Mutating a nanobody against an AsnC family regulator

Our target is an AsnC family transcriptional regulator from Alphaproteobacteria.

Its sequence is: MDPTNRRLLELLSENSRQSATALGKTLGLSRTAVQDRIAKLEYSGVIAGYTAVLNVQEEDIEALISVEILGRPCLPVLKSLKGLQGVIKVLSLAGAVDAVVWVKVPSTKALTQLVDKIAEDQRIGAVQSQVILNDL

Our starting nanobody, numbered sequentially along the chain, is: QVQLVESGGGLVQAGGSLRLSCTASGRTSNIYKMAWFRQAPGKEREFLATVSWSSGDTYYMDSVKGRFTISRDKGKNTVYLQMDSLKPEDTAVYYCTARSKTHNYYSYWGQGTQVTVSS

All the structures and binding effects here are computed predictions, not experimental measurements.

We begin with T102D, in the nanobody's CDR3, and get a far poorer predicted binder. The threonine has no lasting contact with the target, and the aspartate variant cannot be placed on the target with confidence, so contacts do not explain the loss. The starting sequence remains our working design.

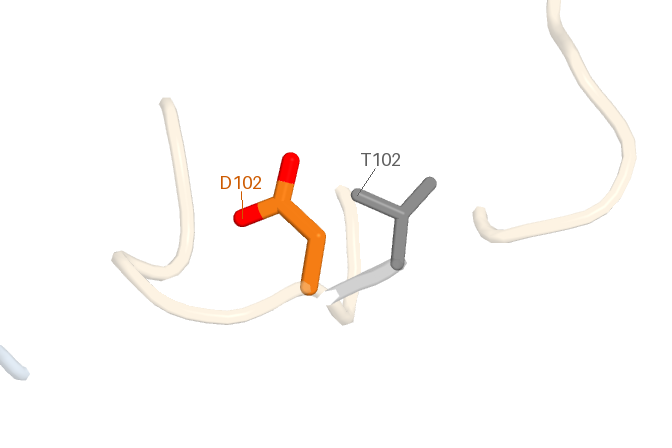
T102D, with the old side chain gray and the new one orange; target residues, blue in these close-ups, are too distant to appear here. Only one of the repeated predictions is pictured each time, with dashes for its possible hydrogen bonds; only those that persist from model to model count as bonds in the text.

Next comes Y59F+R99F, in CDR2 and CDR3, and the pair is predicted to be helpful. F59 rests against the target's Q122 and R123 just as the tyrosine does. At binder position 99, arginine forms a salt bridge with target E68 and lies against G125 and A126, whereas phenylalanine meets L70 and G125. An aromatic ring may suit this patch, where leucine is nonpolar and glycine leaves the backbone accessible, but we cannot divide the credit between the mutations. Both enter the working design.

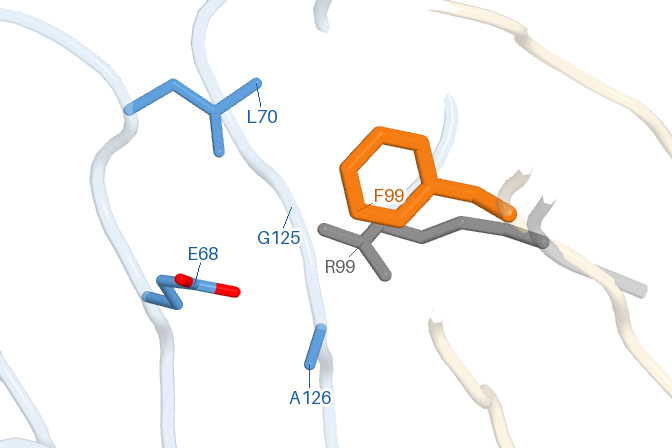
R99F with target residues E68, L70, G125 and A126.

K33R+D57S, in CDR1 and CDR2, gives neither a better nor a poorer predicted binder. The binder's K33 hydrogen-bonds to the target backbone at A119, D121 and I124; arginine keeps the I124 bond and leans on Q122. S57 loses the aspartate's backbone hydrogen bond to Q122. Elsewhere, CDR3 gains contacts along target residues V127 to S129, while the binder's Y32 and M61 let go of A119 and G71. Gains and losses may cancel, and we keep neither mutation.

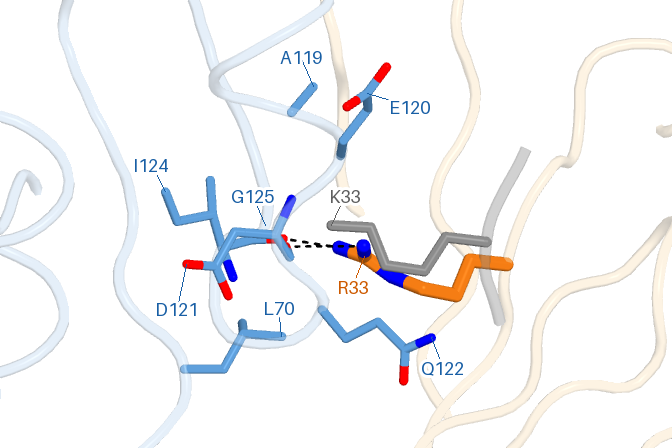
K33R with target residues including A119, D121, Q122 and I124.

Now take D57Y, which is predicted to be harmful. This CDR2 tyrosine preserves the backbone hydrogen bond to target Q122 and adds packing against the same residue. The contacts offer no clear reason for the loss, and they remind us that touching more of the target need not help.

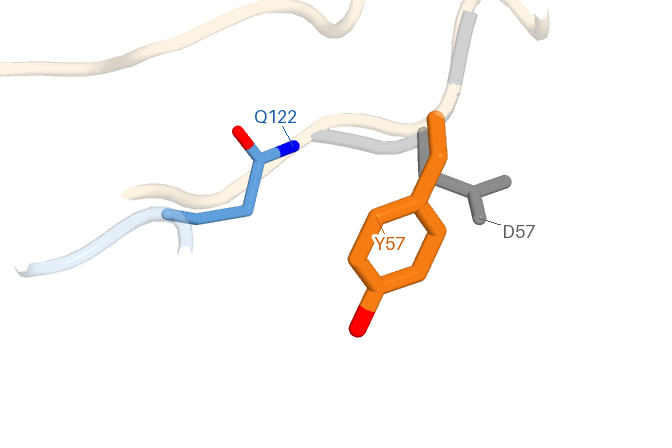
D57Y beside target residue Q122.

At the same position, D57E is predicted to be harmless, with no gain. Glutamate keeps the negative charge and the backbone bond to target Q122. Charge might matter here, although serine is tolerated alongside K33R, so we cannot call it a requirement. D57 stays.

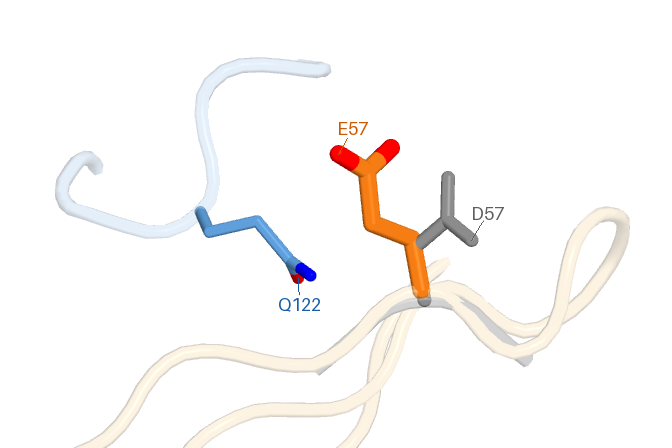
D57E beside target residue Q122.

Moving to CDR3, Y105I makes an equally good predicted binder. The tyrosine sits against the target's V115, A119 and V127 and hydrogen-bonds to D116. The smaller isoleucine touches A126 instead, while its binder neighbor Y106 picks up target L70 and G125. Those new contacts may compensate for leaving the target's helix. The working design keeps Y105.

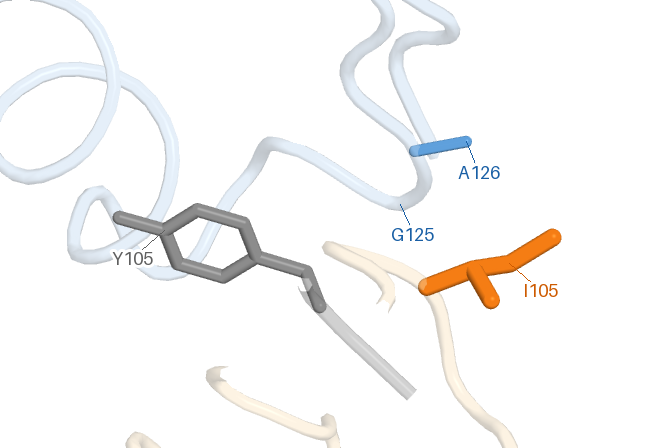
Y105I with target residues G125 and A126, the old binder laid onto the new pose.

In CDR2, the mutation T58S is predicted to be harmless. Threonine and serine both merely graze target Q122, so the missing methyl group probably has little work to do. We leave T58 in place.

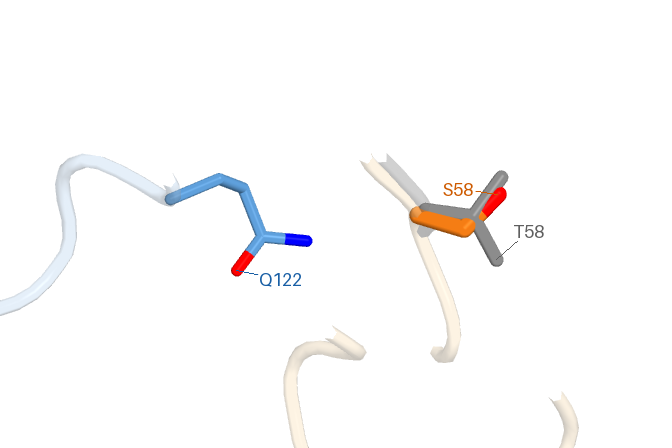
T58S near target residue Q122.

The trial of S52D+N104G, in CDR2 and CDR3, leaves predicted binding about the same. Binder position 52 only brushes target Q122 with either side chain, and position 104 has no consistent partner before or after. The binder's Y105 gains packing against target D116 and a bond between its backbone and that of V127, without evident benefit. Neither mutation is carried forward.

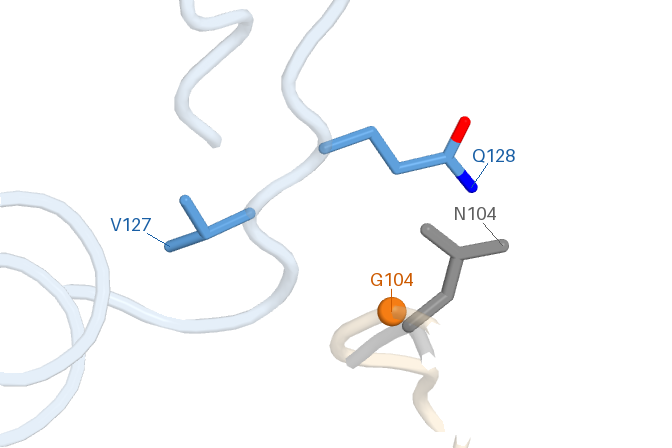
N104G with target residues V127 and Q128.

With Y32K, in CDR1, we get a better predicted binder. The tyrosine rests on A119 in the target's helix. Lysine preserves that contact and also reaches E120, lying against it and forming a salt bridge. A flexible, positive side chain plausibly suits this acidic helix. The binder's Y106 also gains contacts with target L70 and G125, which may contribute. K32 joins F59 and F99 in the working design.

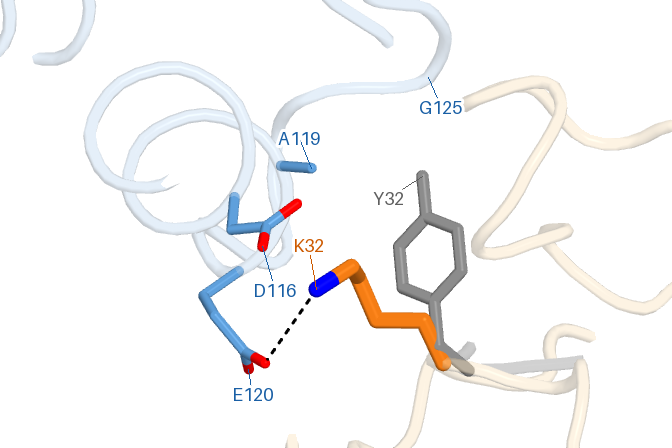
Y32K with target residues D116, A119, E120 and G125.

S52R+F99Q, in CDR2 and CDR3, is predicted to be very harmful. Beforehand, the binder's S52 skims target E120 and Q122, and its F99 now lies against A119 and G125. Afterward there is no reliable bound arrangement to inspect. Either the added bulk and charge or the lost ring could be responsible, and we drop both mutations.

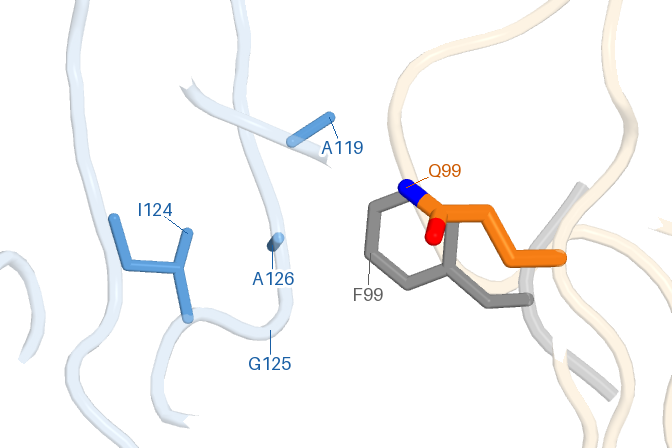
F99Q with target residues A119, I124, G125 and A126.

What about F99I on its own? It is a much poorer predicted binder. The ring's contacts with target A119 and G125 give way to an uncertain placement of the whole nanobody. Since isoleucine is also nonpolar, hydrophobicity alone seems insufficient. Reach and flatness may matter, as both phenylalanine and the original arginine end in a planar group. F99 stays.

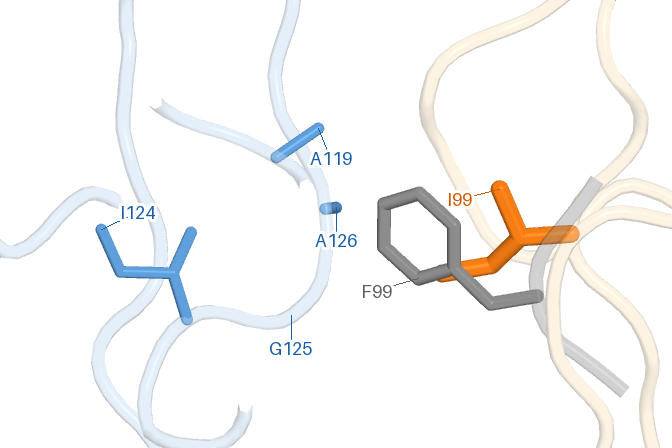
F99I with target residues A119, I124, G125 and A126.

We return to K33R, this time alone, and it is predicted to be severely harmful. Lysine's compact amino group bonds to the target backbone at A119, D121 and I124, while arginine yields no dependable complex. Its broader tip may fit that site poorly. The earlier tolerance of arginine comes with S57, Y32 and rearranged contacts, so the cost apparently depends on the surroundings. We keep K33.

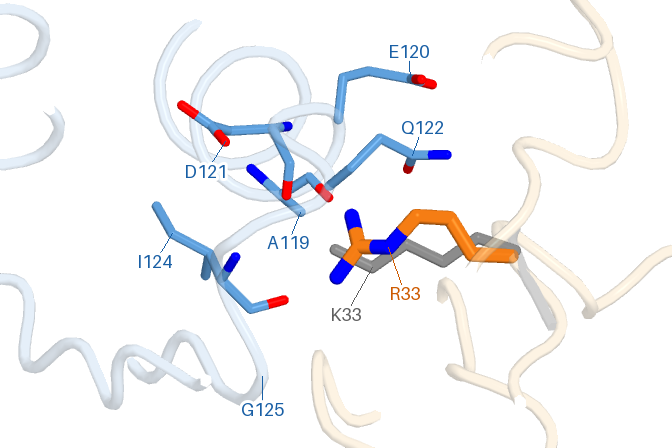
K33R with target residues including A119, D121 and I124, the variant laid onto the earlier design's pose.

S52R by itself also gives a far poorer predicted binder. Where serine hardly meets the target, arginine hydrogen-bonds to the backbone of E120 and presses against Q122. Those contacts do not explain the loss, though crowding or excess positive charge is possible. This mutation could account for the result of S52R+F99Q, leaving the effect of glutamine unresolved. S52 remains.

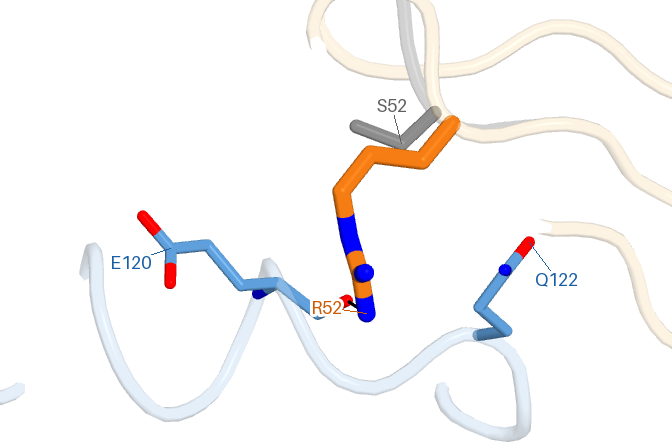
S52R with target residues E120 and Q122.

K32Y+T102D, in CDR1 and CDR3, is predicted to be harmful. The restored tyrosine touches target D116, A119 and E120 and hydrogen-bonds to D116, but the salt bridge to E120 is gone. Binder position 102 has no stable contact either way. Earlier trials favor lysine at 32 and threonine at 102, so both mutations may contribute, and neither is kept.

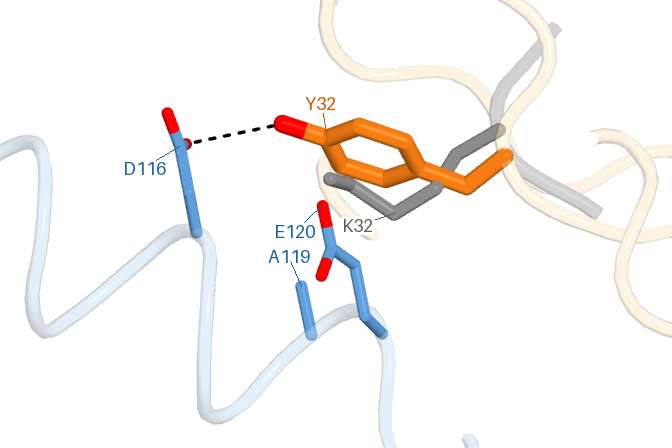
K32Y with target residues D116, A119 and E120.

Then Y105R, in CDR3, produces a better predicted binder. In the current working design, the tyrosine simply rests on target A126. Arginine retains that contact and adds a salt bridge to E68, the target residue that pairs with R99 in the starting nanobody. Next door, the binder's Y106 gains a hydrogen bond between its backbone and that of target G125. Charge pairing and a better seated loop plausibly explain the gain, and we keep R105.

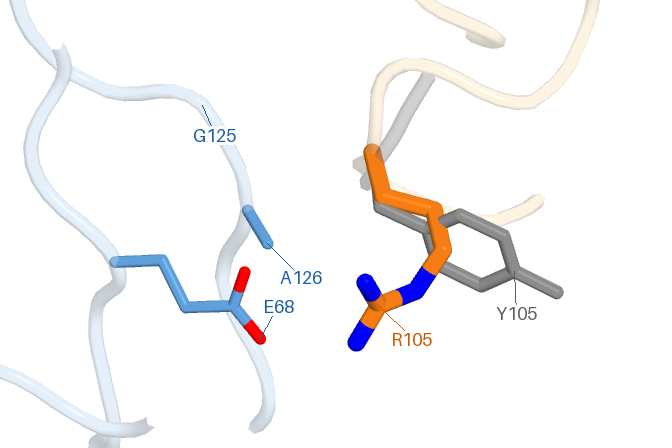
Y105R with target residues E68, G125 and A126.

The best design overall is therefore Y32K+Y59F+R99F+Y105R, a far better predicted binder than the start, with a confidently modelled interface.

Its sequence is: QVQLVESGGGLVQAGGSLRLSCTASGRTSNIKKMAWFRQAPGKEREFLATVSWSSGDTFYMDSVKGRFTISRDKGKNTVYLQMDSLKPEDTAVYYCTAFSKTHNRYSYWGQGTQVTVSS

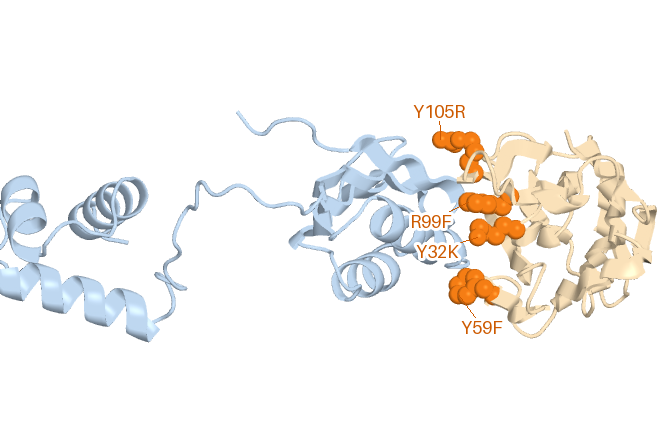
The final complex, with the target pale blue, the binder pale orange and the side chains that differ from the start as orange spheres.

So what does this target want? Around its helix and the following loop, the predictions favor lysines at binder positions 32 and 33. K33 bonds to the target backbone, and K32 rests on A119, although its salt bridge to E120 is absent from the final model. In CDR3 they favor a flat ring at 99, against target A119 and G125, and a long, positive side chain at 105, reaching E68. On either side, the binder's N104 and Y106 pair with the backbone of the target strand.

Around this core, the binder's F37, F47 and Y106 cover target L70, and its M61 meets G71. Its T50, D57 and F59 engage target Q122, though Y59F is never tested alone.

The predictions argue against isoleucine at binder position 99, arginine at 52, tyrosine at 57, aspartate at 102, and arginine as a lone replacement at 33. Conservative changes at 57 and 58 make little difference. Overall, they favor well-placed positive charges and aromatic packing on the target's nonpolar patch over simply adding contacts.